Biochemist: The target is the quinol monooxygenase YgiN from Flavobacteriaceae: MEKVIIAQISVQASKTEAFLKLAKTMVAQSNAEAGCLQYRLLNEVDKETEFLFHEKYVNAEAIEIHNASEHFLDFVKNITPLLAKEPIIEVF

The starting nanobody, numbered sequentially along its chain, is: QVQLQESGGGLVQAGGSLRLSCAASGRTSHLYVMGWFRQAPGKEREFVTAINGSGGYTNYADSVKGRFTISRDNAKNTAYLQMNSLKPEDTAVYYCAGLLIEMKEPIRLRMYWGQGTQVTVSS

The two are predicted to dock like this:
Amino acid sequence: MEKVIIAQISVQASKTEAFLKLAKTMVAQSNAEAGCLQYRLLNEVDKETEFLFHEKYVNAEAIEIHNASEHFLDFVKNITPLLAKEPIIEVF
Amino acid sequence: QVQLQESGGGLVQAGGSLRLSCAASGRTSHLYVMGWFRQAPGKEREFVTAINGSGGYTNYADSVKGRFTISRDNAKNTAYLQMNSLKPEDTAVYYCAGLLIEMKEPIRLRMYWGQGTQVTVSS
């Protein structure tokens, strides 16, 4: 059963350029995963520091593979010092 | 909170083997991914390997494939890194990493780090 993830990311005001560089790589590598149907990064209108990842996976197992991937773990490691607050994640 | 404690580091000659352990304690019931990163002097901490909660999925950095093996024992909340055919280039501080997923809505992801254990491979 297909799964959708929404991840809300708030970035520190001075850190958006650094975040976007890392996020661009994350988007490209996540879209290359066999089980990832869609991986998009969006920016909230009039809120430069507020971002949303809209992700779709073929099933829950594909999410488990994504969570253990090098690109995901590197991304989490590298963006943590750039965040204004803890990400908010929802699975549908 | 989760605490991660590495052990098993040391000095070994090139071609030798070491086995690292990472014991997790605290609120470990949601520790979905465990893995290892390493940091050589003057370099950024880099990915080495990761294993998912069930142990069915593993990933390895290209530089260690075929030489390193990750495993986990969920009854002991411990991950292991078997390092074979060690090279001087493997010299680094090895950090255990754990990805905790809190299943309370909204879902929270937190990455935890151990203090690191030194591995030194002499030629």

Structural biologist: Every structure and effect on binding here is a model's prediction, and nothing is measured.

Biochemist: Binder N59 in CDR2 hydrogen-bonds to the target's A68 backbone, and L109 in CDR3 rests on target F72 and I89. Is N59R+L109W predicted to be better, worse or the same as the start?

Structural biologist: Far worse, so the start stays. R59 trades its hydrogen bond for a salt bridge to target E70, while W109 leaves F72 and meets target V76, P87 and I89. The lost bond or the bulky ring could be responsible.

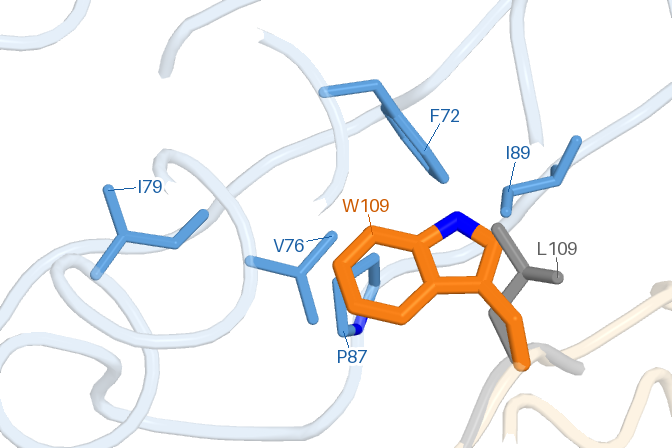
L109W near target F72, V76, I79, P87 and I89, with the old side chain gray, the new one orange and target residues blue. Dashes in these pictures mark polar contacts in a single prediction; the description keeps to bonds found in a majority of the models.

Biochemist: Binder V33 in CDR1 touches target N67, A68 and L73. Y57 in CDR2 lies against target E61 and I65, hydrogen-bonding to E61. Good or bad for predicted binding: V33I+Y57R?

Structural biologist: Very bad. The mutant has no reliable modelled placement, so contacts cannot tell us which change matters.

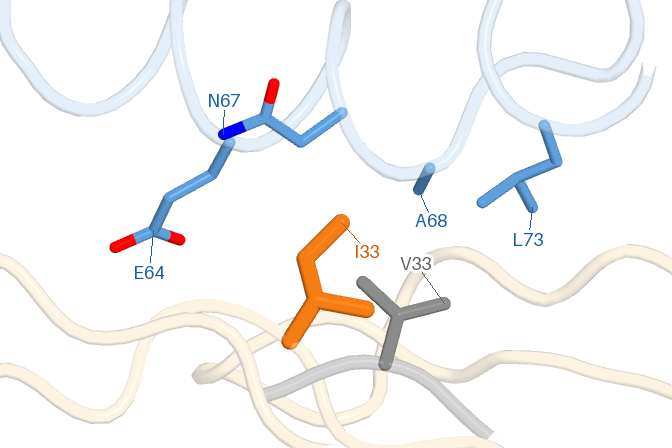
V33I near target E64, N67, A68 and L73.

Biochemist: At those same positions, true or false: V33Q+Y57K strengthens predicted binding.

Structural biologist: False; it gets much weaker, again without a dependable pose. Both mutants replace the tyrosine ring with a flexible positive chain, but both also alter V33, so the cause stays open.

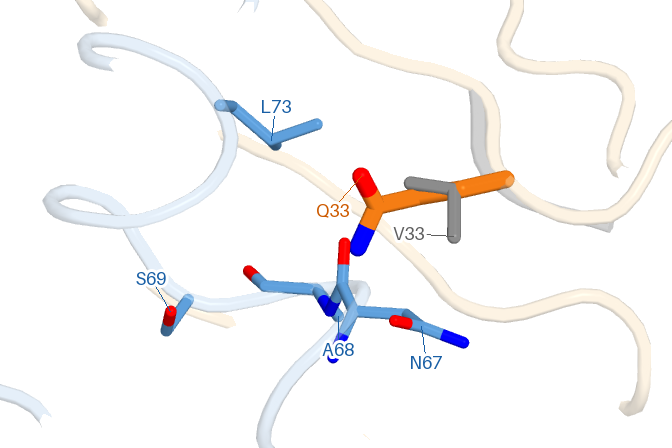
V33Q laid onto the earlier design's pose, near target N67, A68, S69 and L73.

Biochemist: Binder N52 in CDR2 grazes target E64 and A68, and I101 in CDR3 grazes target N67. I need a binder at least as good as the running best. Is N52S+I101F expected to clear that bar?

Structural biologist: Yes, and it surpasses it, becoming the running best. S52 and its neighbor S54 now hydrogen-bond to target E64, while F101 only brushes target N67 and I89. A small hydroxyl probably suits that carboxylate, though the phenylalanine may contribute.

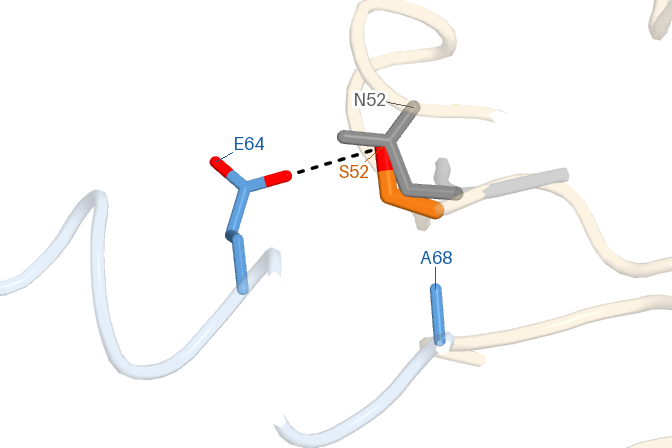
N52S near target E64 and A68.

Biochemist: Binder A50 in CDR2 sits against target A68, and R108 in CDR3 skims target E86, P87 and I88. Is A50E+R108L predicted to be better, worse or the same?

Structural biologist: Far worse, with no trustworthy pose. Forcing a larger, charged group into alanine's close contact could be costly, but I cannot separate that from losing the arginine.

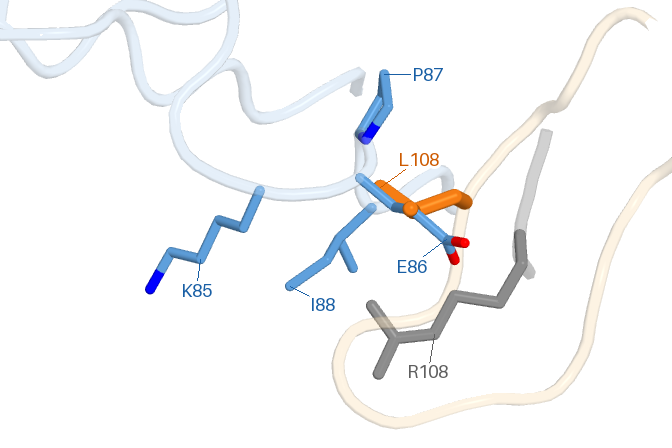
R108L laid onto the earlier design's pose, near target K85, E86, P87 and I88.

Biochemist: Binder S52 bonds to target E64, and R108 still has only glancing contacts. Good or bad in the model: S52E+R108W?

Structural biologist: Bad. W108 settles against target E86 and I88, but E52 puts a negative charge beside E64. Repulsion in place of a hydrogen bond is the likely problem.

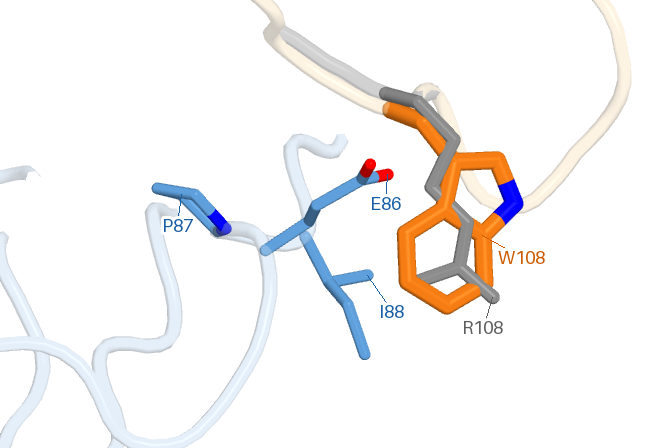
R108W near target E86, P87 and I88.

Biochemist: In CDR3, binder L99 touches target F72, while I107 leans on target I89 and pairs with its backbone. True or false: L99I+I107R strengthens predicted binding.

Structural biologist: True, and both changes carry forward. I99 reaches target V76 as well as F72. R107 gives up the packing but keeps the backbone bond, and binder L109 adds another to target P87. Fuller hydrophobic coverage and longer backbone pairing may explain the gain.

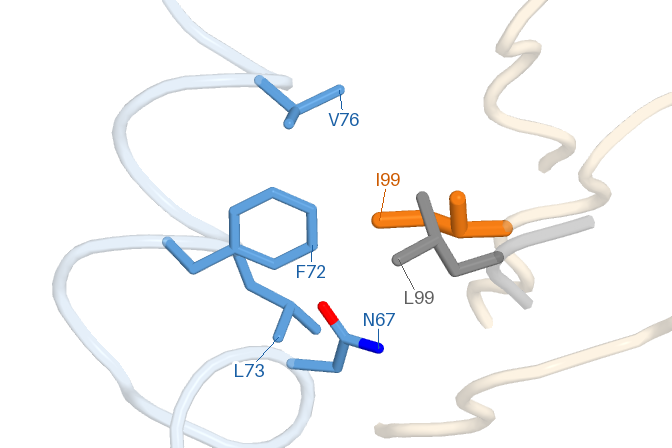
L99I near target N67, F72, L73 and V76.

Biochemist: Binder Y57 now covers target E61, E64 and I65, still bonding to E61, and R107 holds the target's I89 backbone. Is Y57I+R107S expected to be at least as good as the running best?

Structural biologist: Yes, it roughly matches it, and the running best stays. I57 loses E61 but still covers E64 and I65. S107 keeps the backbone bond, which needs no particular side chain.

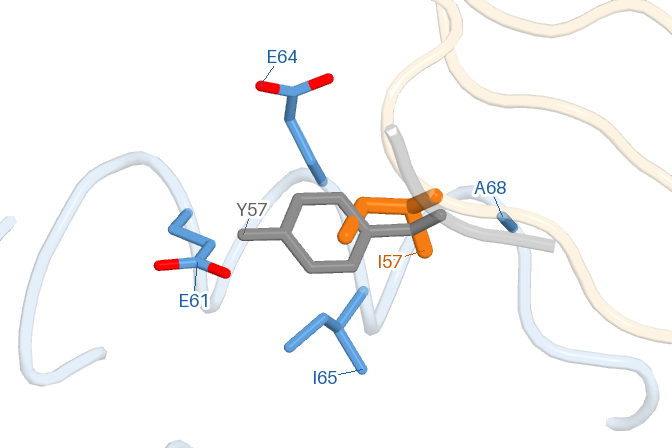
Y57I near target E61, E64, I65 and A68.

Biochemist: Binder V33 touches target N67 and L73, and F101 now rests on target I89. Is V33P+F101Y predicted to be better, worse or the same?

Structural biologist: About the same, so neither is kept. P33 retains only N67, and Y101 has no stable contact. The lost contacts seem to matter little here.

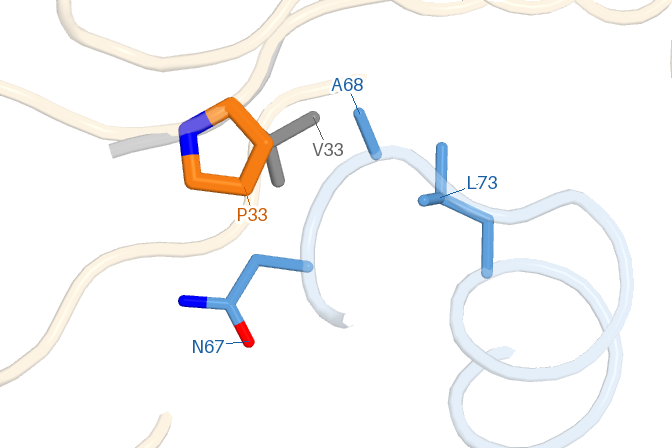
V33P near target N67, A68 and L73.

Biochemist: Binder G56 in CDR2 has no lasting target contact, and R107 has just its backbone bond to target I89. Good or bad for predicted binding: G56R+R107Y?

Structural biologist: Good; this becomes the running best. Y107 keeps the bond and lays its ring against I89, plausibly restoring useful packing. Binder F101 shifts from I89 to target I63, R45 and N59 bond to target K77 and A68, and binder E105 no longer crowds the like-charged target E90. R56 makes no consistent contact, so its part is unclear.

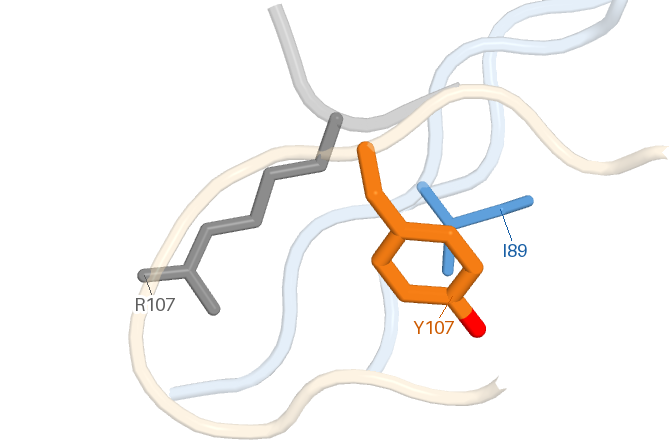
R107Y near target I89.

Biochemist: Binder Y57 still spans target E61, E64 and I65, and I99 touches target F72 and V76. True or false: Y57T+I99V strengthens predicted binding.

Structural biologist: False; it is essentially unchanged, and the running best stands. T57 keeps only I65, and V99 only F72. A new salt bridge from binder R56 to target E61 may offset those losses.

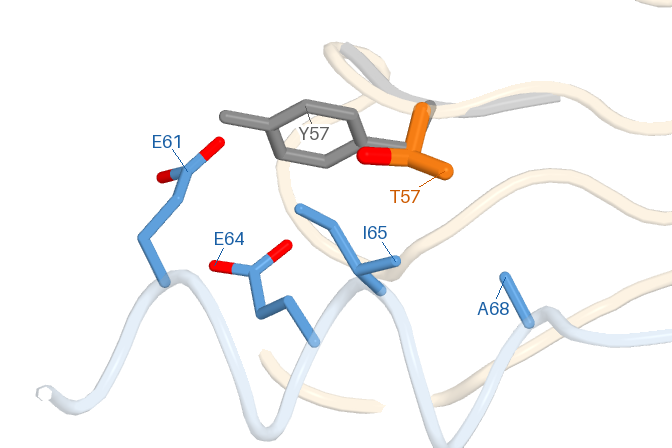
Y57T near target E61, E64, I65 and A68.

Biochemist: Binder S52 and S54 both hydrogen-bond to target E64. Is S52K+S54K expected to be at least as good as the running best?

Structural biologist: No, it falls far short, and the model finds no convincing pose. Opposite charge is apparently not enough: long lysines may not fit where short hydroxyls hold the glutamate.

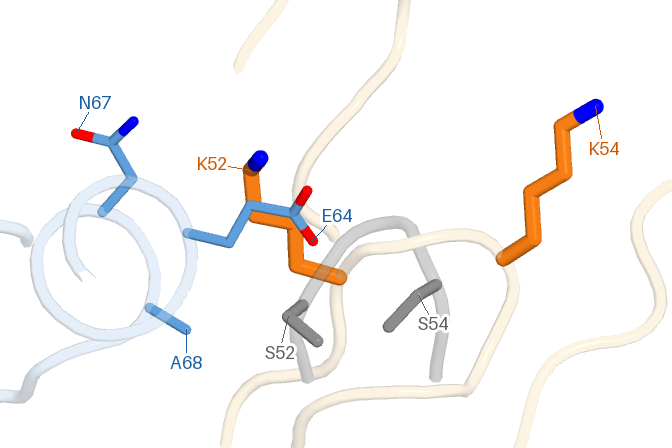
S52K and S54K near target E64, N67 and A68.

Biochemist: Between those serines, binder G53 barely reaches target E64. R108 now lies on target E86 and I88 and bonds to the E86 backbone. Is G53K+R108Y predicted to be better, worse or the same?

Structural biologist: About the same, so it is set aside. K53 also just brushes E64, which probably leaves it room. Y108 loses the hydrogen bond but preserves the packing, suggesting arginine is dispensable there.

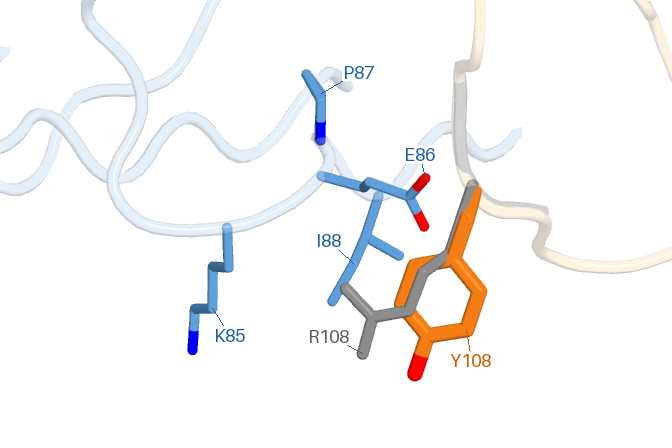
R108Y near target K85, E86, P87 and I88.

Biochemist: Binder Y107 rests on target I89, and L109 on target V76, P87 and I89, each with a backbone bond. Good or bad in the model: Y107R+L109V?

Structural biologist: Bad. Both backbone bonds survive, but R107 stops packing on I89, and V109 packs only on I89. Binder F101 also leaves target I63 and V91 for F72. Backbone pairing seems to work better with hydrophobic cover around it.

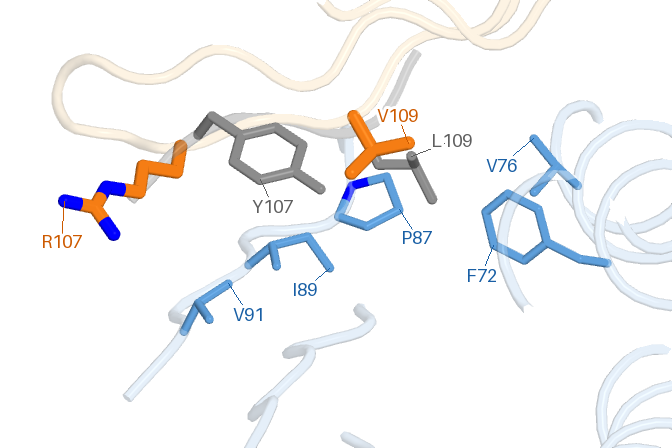
L109V and Y107R near target F72, V76, P87, I89 and V91.

Biochemist: Binder V33 touches target N67 and L73, and M103 in CDR3 touches target K3 and V91. True or false: V33I+M103G strengthens predicted binding.

Structural biologist: False; it is essentially unchanged, so neither is kept. I33 retains N67 and G103 loses contact, while binder I99 picks up L73 and F101 moves to N67 and target I89, perhaps compensating. Isoleucine at 33 is therefore tolerable, at least in this setting.

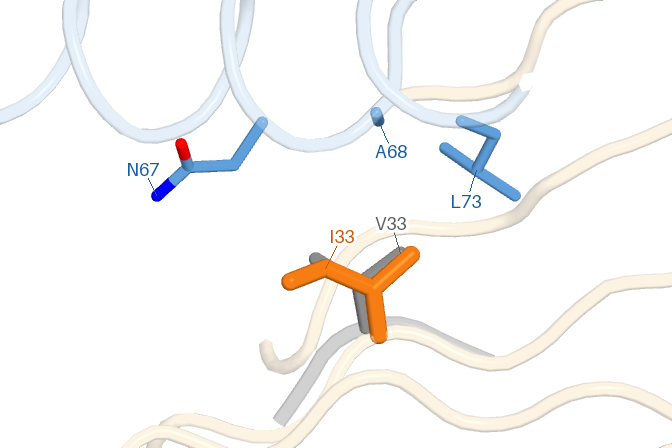
V33I near target N67, A68 and L73.

Biochemist: Binder Y57 covers target E61, E64 and I65, and Y107 covers target I89. Is Y57R+Y107R expected to be at least as good as the running best?

Structural biologist: No, it falls short. R57 keeps its neighbors and forms a salt bridge with E61, but R107 again loses the I89 packing. Binder R45, S54 and N59 each lose a hydrogen bond too. Both mutants containing Y107R do worse, which suggests the ring matters, though neither isolates it.

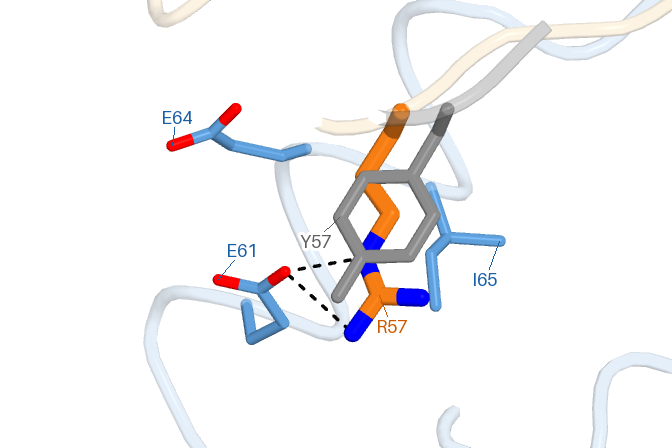
Y57R near target E61, E64 and I65.

Biochemist: Binder S54 bonds to target E64 through both backbone and side chain, and E102 in CDR3 grazes target V91. Is S54D+E102L predicted to be better, worse or the same?

Structural biologist: Worse. D54 brings a like charge next to E64, both serine positions lose their hydrogen bonds to it, and L102 finds no stable partner. As with S52E, repulsion is the likely explanation.

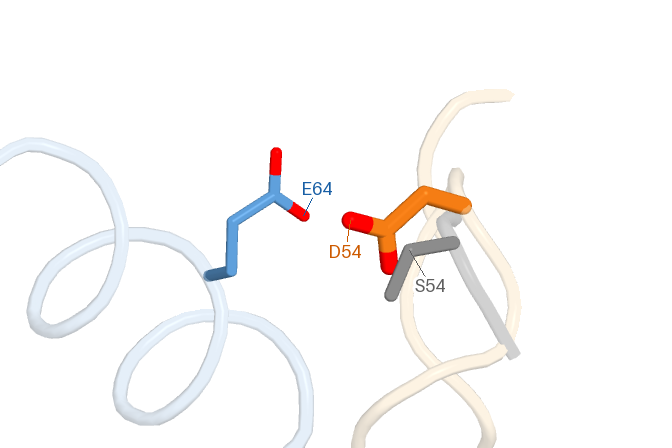
S54D near target E64.

Biochemist: Which design is best overall?

Structural biologist: The one carrying N52S+G56R+L99I+I101F+I107Y, predicted to bind far better than the start, with a confidently modelled interface: QVQLQESGGGLVQAGGSLRLSCAASGRTSHLYVMGWFRQAPGKEREFVTAISGSGRYTNYADSVKGRFTISRDNAKNTAYLQMNSLKPEDTAVYYCAGILFEMKEPYRLRMYWGQGTQVTVSS

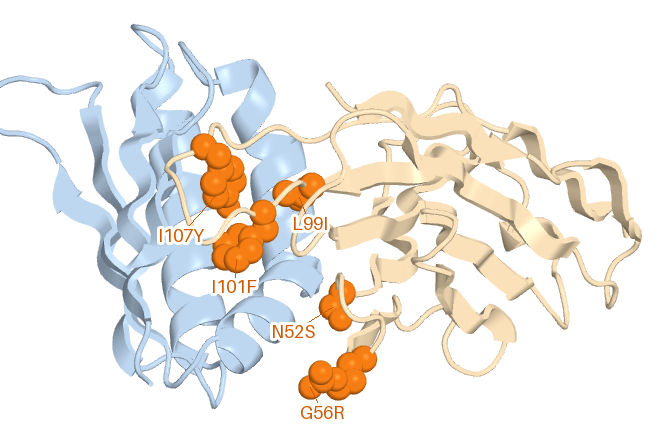
The whole final complex, with the target pale blue, the binder pale orange and side chains that differ from the start as orange spheres.

Biochemist: What does this target want from a binder?

Structural biologist: The predictions favor hydrophobic cover over the target's helical F72, L73 and V76, supplied by binder I99, L109 and M111 and framework F37 and F47. They favor backbone pairing from binder 107 and 109 to target I89 and P87, with tyrosine at 107 and leucine at 109 packing alongside and R110 bridging to target E86. Target E64 is best met by small hydroxyls at binder 52 and 54, and the best design keeps A50 and N59 against target A68.

Binder positions 33, 53, 57, 103 and 108 accept some substitutions. Because the changes come in pairs, individual blame is inferred, but the predictions argue against acids or lysines at 52 and 54, glutamate at 50, much larger or smaller side chains at 109, and positive residues at 57 or 59, even where they make a salt bridge.